Side-chain swaps in a minibinder against a Patescibacteria phosphohydrolase

The target is a phosphohydrolase from the Patescibacteria group: MTRDEAYNLLSQHIVNQNLIKHMLATEAVMRALCKRLLQNPSVQVLDNWGLVGLLHDLDYEMAKEAPEKHGLISKDLLTGKISEPQIYAIMAHNSKYTKVEPKSALDWSIACCDELTGLIVASALIHPDKKLSSINAEFVMKRFREKNFAKGANRKSIERCKEKLGIELEEFIEINLEAMQEIAPILGL

The starting minibinder is: MTKEEIIEYLDELQESKDGFEGYLYGMVEAKISDNLEDMTAEEVLEKAKEIDEDLYEEIIEYFNK

Here is the predicted structure of the unmutated complex.
């Protein structure tokens, strides 16, 4: 499946603009994590990791009334369109409901970065300039350590980047932030 | 509904632990955090609506059930 085909499929199932922006941010972060974790990944491998990010919440609006189906509906929509490892990663990002545990670096990348995007957005918006370009990893790290700030960003899940990916937390934050900064105009930040 | 009830509900929603929930509610918290003490419940709801109309409708439905 090409990115253009994936975006067309996304636009058929998602109308909420904030959700689209979240999925675009996650695509950018997944491509950056692929570059960090794999040695000289091909364009195809980068695209495969990006598509996991772009599509990970494809069924969110359909599953809103049945959260136990979040990930399972995406599997039905994506079977035959993307690879089984990509579908597995999408299902594993919501392991609480799907009971699919992350295993690979692909799985753990989406599981760790998914919740960090919200903390980064909140960090940019609390800054007086209201822009991603005005913050750095140290600023975001301070916000991360403030337990009452952006409570929806599960710090324990994000911190598994060290154990599961071999990336220290500050570097993980830097990778995520820089990837989001590269697409800041699309995010409206 | 009171301002405190709205904030408590948003905190509960964030604990559902979907990455989009964190993305969405982080924006709301950032928009209201500087002025929260001076805001009315109605003003908090207006900020939620400006950020995400689906979130606003969810809040209204929860408190009007």
């Amino acid at each position: 499946m090409t990115r253009d085909e994936a975006y067309n499929l996304l636009s058929q199932h998602i109308v909420n603009q904030n959700l689209i922006k979240h999925m675009l941010a996650t695509e950018a972060v997944m491509r950056a994590l692929c570059k960090r974790l794999l040695q000289n990944p091909s364009v195809q491998v980068l695209d495969n990791w990006g598509l996991v990010g772009l599509l990970h919440d494809l069924d969110y609006e359909m599953a809103k009334e049945a959260p136990e189906k979040h990930g399972l509906i995406s599997k039905d929509l994506l079977t035959g369109k993307i690879s089984e490892p990509q579908i597995y990663a999408i299902m594993a990002h919501n392991s609480k409901y799907t009971k699919v545990e992350p295993k690979s670096a692909l799985d753990w990348s989406i599981a760790c970065c998914d919740e960090l995007t919200g903390l980064i957005v909140a960090s940019a918006l609390i800054h007086p300039d209201k822009k991603l370009s005005s913050i750095n990893a140290e600023f975001v790290m301070k916000r991360f350590r403030e337990k009452n700030f952006a409570k929806g960003a599960n710090r324990k899940s994000i911190e598994r980047c060290k154990e599961k990916l071999g990336i220290e937390l500050e570097e993980f934050i830097e990778i995520n932030l820089e990837a989001m900064q590269e697409i800041a105009p699309i995010l409206g930040l | 509904m009171t301002k405190e009830e709205i904030i408590e509900y948003l905190d509960e929603l964030q604990e559902s632990k979907d990455g989009f929930e964190g993305y969405l509610y982080g924006m709301v918290e950032a928009k209201i955090s500087d002025n929260l003490e001076d805001m009315t419940a109605e003003e908090v709801l207006e900020k939620a609506k400006e950020i995400d109309e689906d979130l606003y409708e969810e809040i209204i439905e929860y408190f009007n059930k």

Every structure here, and every gain, loss or lack of change in binding, is computed rather than measured.

1. The binder swaps Glu15→Tyr, Glu21→Trp and Lys31→Arg are predicted to diminish binding. Trp21 hydrogen-bonds to and rests against target Tyr60, as the glutamate does, while positions 15 and 31 still only graze target Lys96 and Leu125. The backbone of binder Ser16 even gains a hydrogen bond to target Tyr97, so the contacts don't explain the drop.

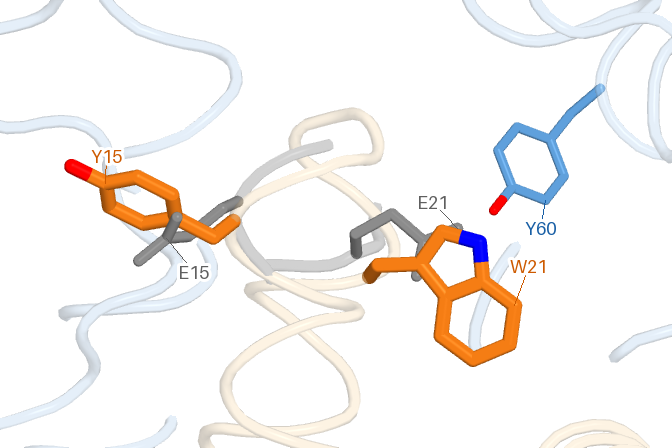
Glu21→Trp and Glu15→Tyr with target Tyr60, showing old side chains in gray, new ones in orange and target residues in blue. Only one of the repeated predictions is pictured each time, with dashes for its possible hydrogen bonds; the discussion ignores those that don't recur across predictions.

2. With Phe20→Tyr and Ile51→Val, predicted binding is essentially unchanged, and the starting design stays. Either ring at position 20, in helix 2, nestles against target Asn18, Leu19, His22 and Tyr60. Tyrosine adds hydrogen bonds to target Asn16 and the Leu19 backbone, without evident net benefit. Val51 keeps the backbone hydrogen bond to target Asn18.

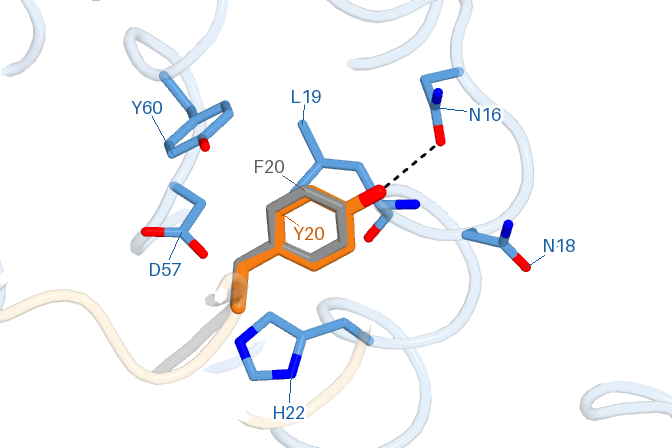
Phe20→Tyr among target Asn16, Asn18, Leu19, His22 and Tyr60.

3. The mutant with Gly22→Phe and Glu58→Pro is predicted to bind far more weakly, and it cannot be placed reliably on the target. Binder Gly22 lies by target Gly118 and Gly152, where a ring may not fit. Glu58 makes no lasting target contact, but proline could disrupt its helix.

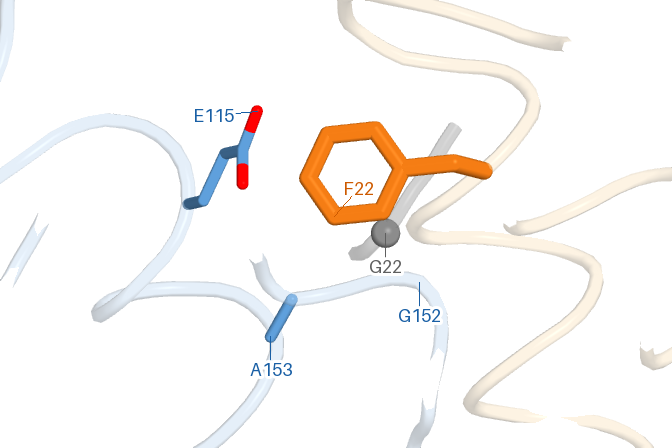
Gly22→Phe with target Glu115, Gly152 and Ala153.

4. Combining Phe20→Met, Gly22→Asn and Asp54→Gln is predicted to be very damaging. The binding mode becomes uncertain, and all three are suspects: they remove the ring at 20, may crowd position 22, and replace the aspartate that hydrogen-bonds to target Asn16.

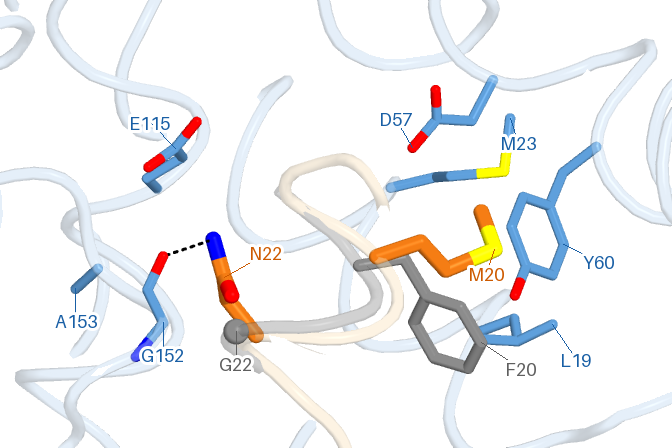
Phe20→Met and Gly22→Asn with target Leu19, Tyr60, Glu115 and Gly152.

5. Predicted binding is reduced by Phe20→Trp, Tyr23→Glu and Glu29→Ala, with no dependable model of the complex. Binder Tyr23 lies against target His22, Thr117, Gly118 and Val121, where a charge could be costly to bury. Tryptophan may be oversized, and alanine lacks the polar side chain of Glu29, which hydrogen-bonds to the target's Ala150 backbone.

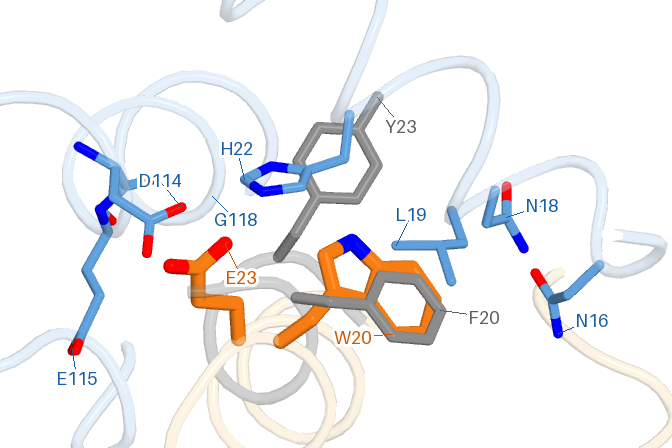
Tyr23→Glu and Phe20→Trp with target Asn18, Leu19, His22, Asp114, Glu115 and Gly118.

6. With Met27→Val and Asp54→Trp, the design is predicted to bind worse, and its position on the target is unclear. Short, branched valine may not reach target Asn18, Val121 and Leu125 as methionine does, while tryptophan may forfeit the hydrogen bond to target Asn16.

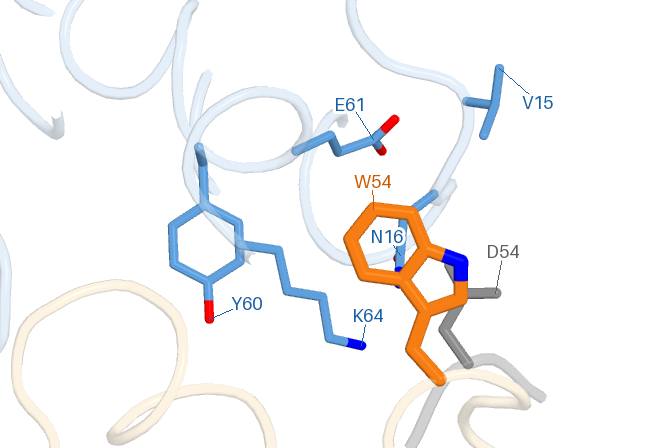
Asp54→Trp with target Val15, Asn16, Tyr60, Glu61 and Lys64.

7. Phe20→Ala, Glu29→Gln and Asp54→Gln together are predicted to diminish binding sharply. No trustworthy complex emerges. Alanine would leave the ring's space between target Leu19, His22 and Tyr60 mostly empty, though the other two swaps also alter hydrogen-bonding residues.

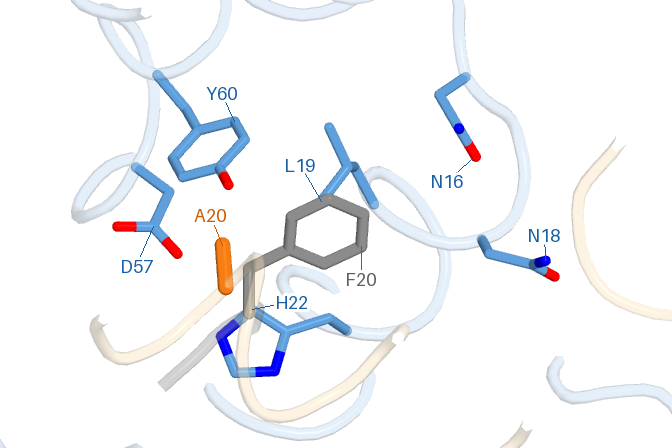
Phe20→Ala among target Asn18, Leu19, His22 and Tyr60.

8. For Gln14→Arg, Phe20→Trp and Glu21→Ala, predicted binding is greatly reduced, and the new contacts cannot be assigned. The swaps put at risk the hydrogen bonds from Gln14 to the target's Gly152 backbone and from Glu21 to target Tyr60. Both Trp20 mutants fare poorly, suggesting a size limit without proving it.

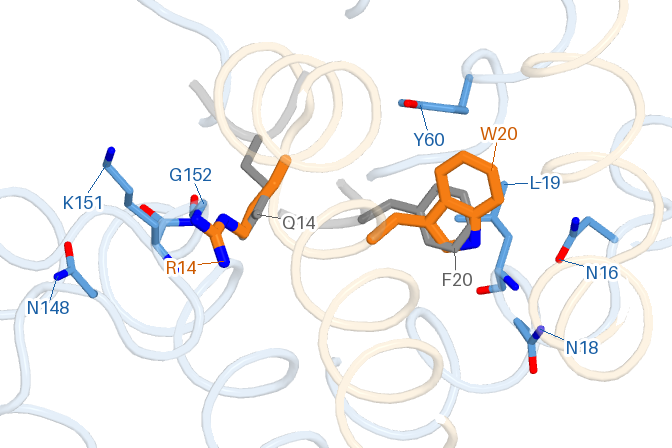
Phe20→Trp and Gln14→Arg with target Asn18, Leu19, Tyr60, Lys151 and Gly152.

9. Glu21→Ala paired with Lys31→Leu is predicted to boost binding, making this the best design so far. Where Lys31 only brushes target Leu125, leucine settles against both Leu125 and Lys130. That nonpolar contact plausibly outweighs the losses: Ala21 hardly reaches target Tyr60, binder Met27 leaves target Asn18, and binder Glu29 loses its bond to target Ala150. Alanine may also help by favoring the helix.

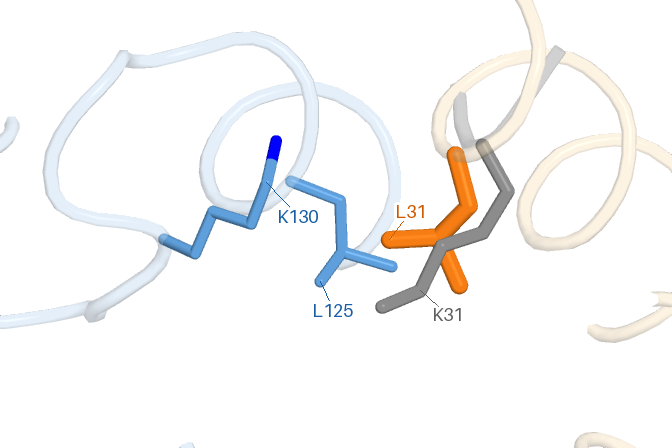
Lys31→Leu with target Leu125 and Lys130.

10. On that new background, Leu31→Phe, Ile51→Glu and Asp52→Glu are predicted to be highly damaging, leaving the binding mode unresolved. The binder's loop residue Asp52 hydrogen-bonds to target Asn16 and Asn18, an arrangement that an extra methylene could spoil. Bulk at 31 or charge at 51 could also be responsible.

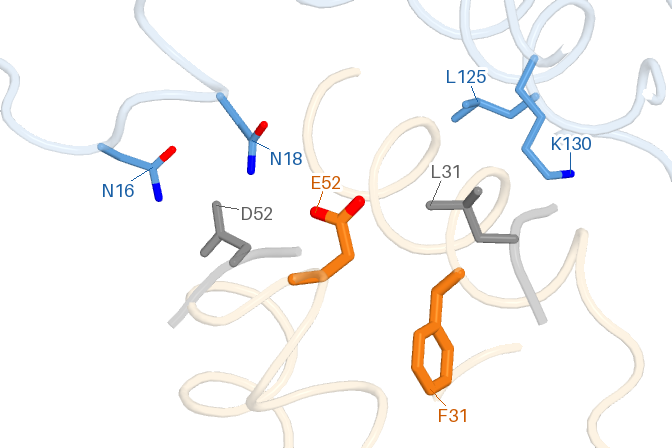
Asp52→Glu and Leu31→Phe, overlaid on the earlier design's pose, with target Asn16, Asn18, Leu125 and Lys130.

11. The mutant carrying Phe20→Tyr, Leu24→Ile and Gly26→Gln is predicted to bind far worse. Tyr20 keeps the ring contacts and appears tolerated in mutant 2, so suspicion falls on the others. Ile24 largely loses leucine's contact with target Asn18. Gln26 reaches target Ala150 but may nudge helix 2, as binder Tyr23 parts from target Thr117.

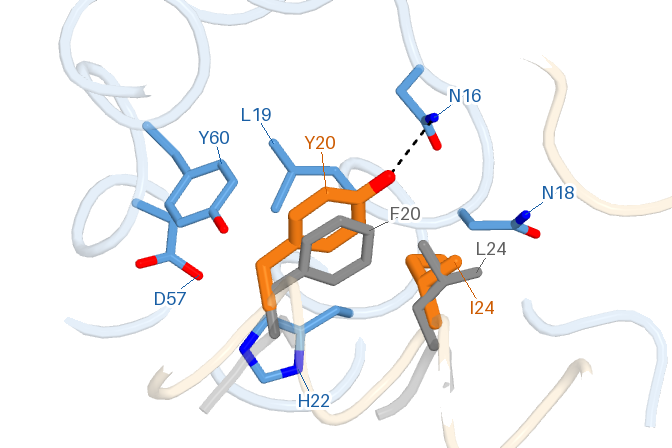
Phe20→Tyr and Leu24→Ile with target Asn16, Asn18, Leu19, His22 and Tyr60.

12. With Tyr23→Leu, Met27→Gln and Ile51→Phe, the design is predicted to bind much more tightly, and all three carry forward. Leu23 keeps target Gly118 but trades His22, Thr117 and Val121 for Glu115 and Ala153. Gln27 retains methionine's contact with target Leu125, adds Val121 and Ala122, and hydrogen-bonds to the Gly118 backbone. Phe51 keeps its backbone bond while leaning on target Asn18 and Leu125. Binder Asp18 also shifts from target Tyr60 to Tyr97, and the backbone of binder Ala21 bonds to Tyr60. Helix 2 seems to seat better, though no single swap can take the credit.

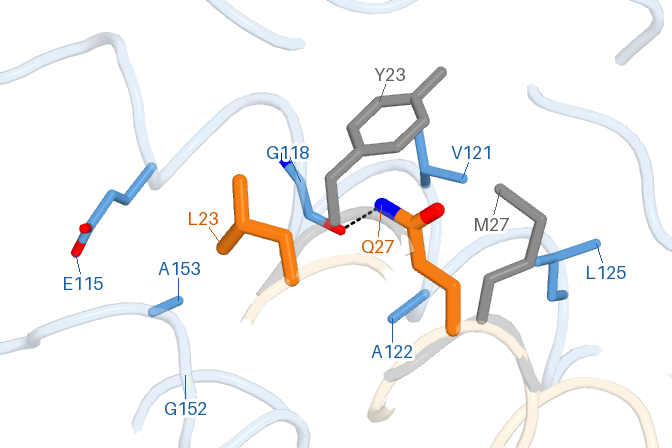
Tyr23→Leu and Met27→Gln with target Glu115, Gly118, Val121, Ala122, Leu125 and Ala153.

13. Leu24→Lys with Asp52→Asn is predicted to diminish binding severely relative to the best design so far. The complex is too uncertain to read, but both original residues touch target Asn18. Lysine may bury a charge there, and asparagine may upset the hydrogen bonds to target Asn16 and Asn18.

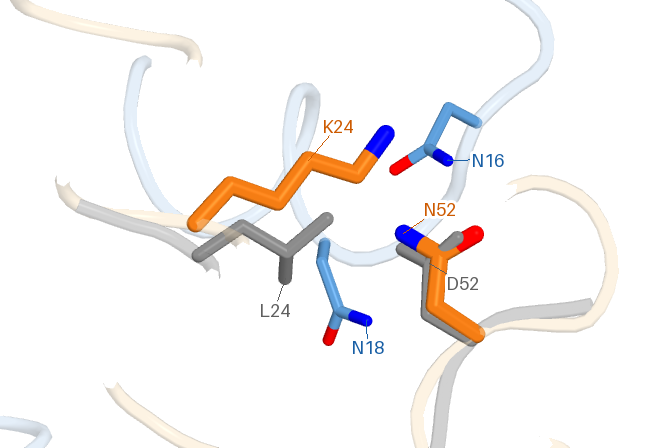
Leu24→Lys and Asp52→Asn, overlaid on the earlier design's pose, with target Asn16 and Asn18.

14. After Asp18→Glu, Gly22→Ala and Ile60→Val, predicted binding is improved, and the swaps are kept. The longer Glu18 preserves the loop's salt bridge to target Lys96 and hydrogen bond to Tyr97, and now lies against Lys96 too. Ala22 makes fuller contact with target Gly152, probably filling a small gap. Position 60 has no persistent target contact either way.

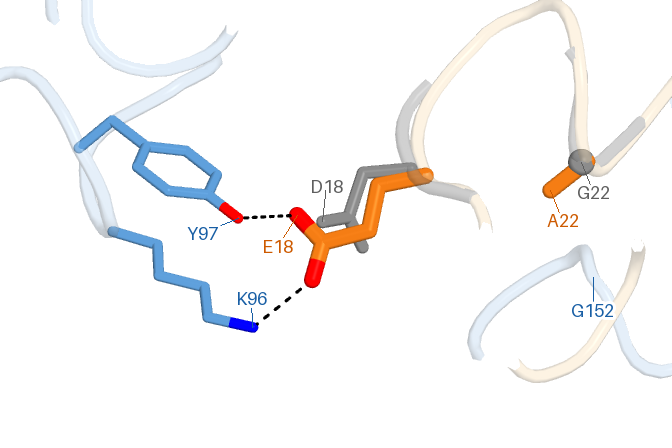
Asp18→Glu and Gly22→Ala with target Lys96, Tyr97 and Gly152.

15. The pair Glu18→Asp and Phe20→Asp is predicted to be strongly damaging. Asp18 keeps the same partners, so Asp20 is the likelier cause. It hydrogen-bonds to target His22, but gives up packing against Asn18 and His22 and brings negative charge near the target's Asp57 and Asp114. Binder Gln27 also loses its bond to target Gly118.

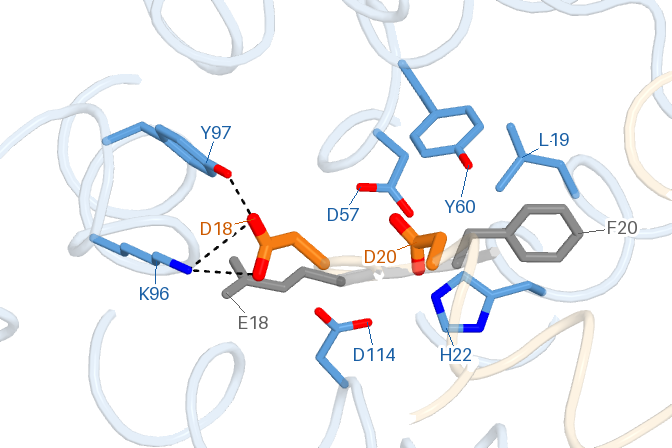
Phe20→Asp and Glu18→Asp with target His22, Asp57, Lys96, Tyr97 and Asp114.

The best design overall is mutant 14, predicted to bind far better than the start: MTKEEIIEYLDELQESKEGFAALLYGQVEALISDNLEDMTAEEVLEKAKEFDEDLYEEIVEYFNK

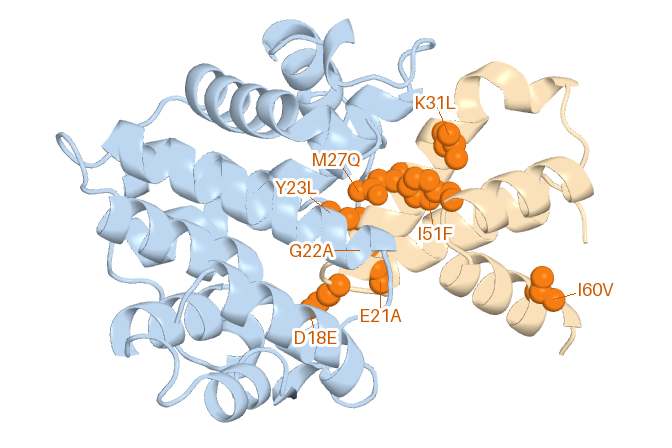
The final complex, with the target in pale blue, the binder in pale orange and side chains that differ from the start as orange spheres.

The predictions favor an interface carried by binder helix 2, although every swap comes in company, so individual preferences are inferred. Position 20 suits phenylalanine, or perhaps tyrosine, against target Asn18, Leu19, His22 and Tyr60. Small alanines suit 21 and 22, leucines suit 23, 24 and 31, and glutamine at 27 combines packing with a hydrogen bond to the target backbone. Binder Ala30, Leu31 and Phe51 gather around target Leu125.

Polar residues complete the favored interface: binder Glu15, Glu18 and Asp34 pair with target Lys151, Lys96 and Lys130, respectively, while binder Asp52 and Asp54 hydrogen-bond to target Asn16, and Asp52 also to Asn18. The predictions argue against an acidic, small or oversized residue at binder position 20, large side chains at 22 or 26, and disturbing Leu24, Asp52 or Asp54.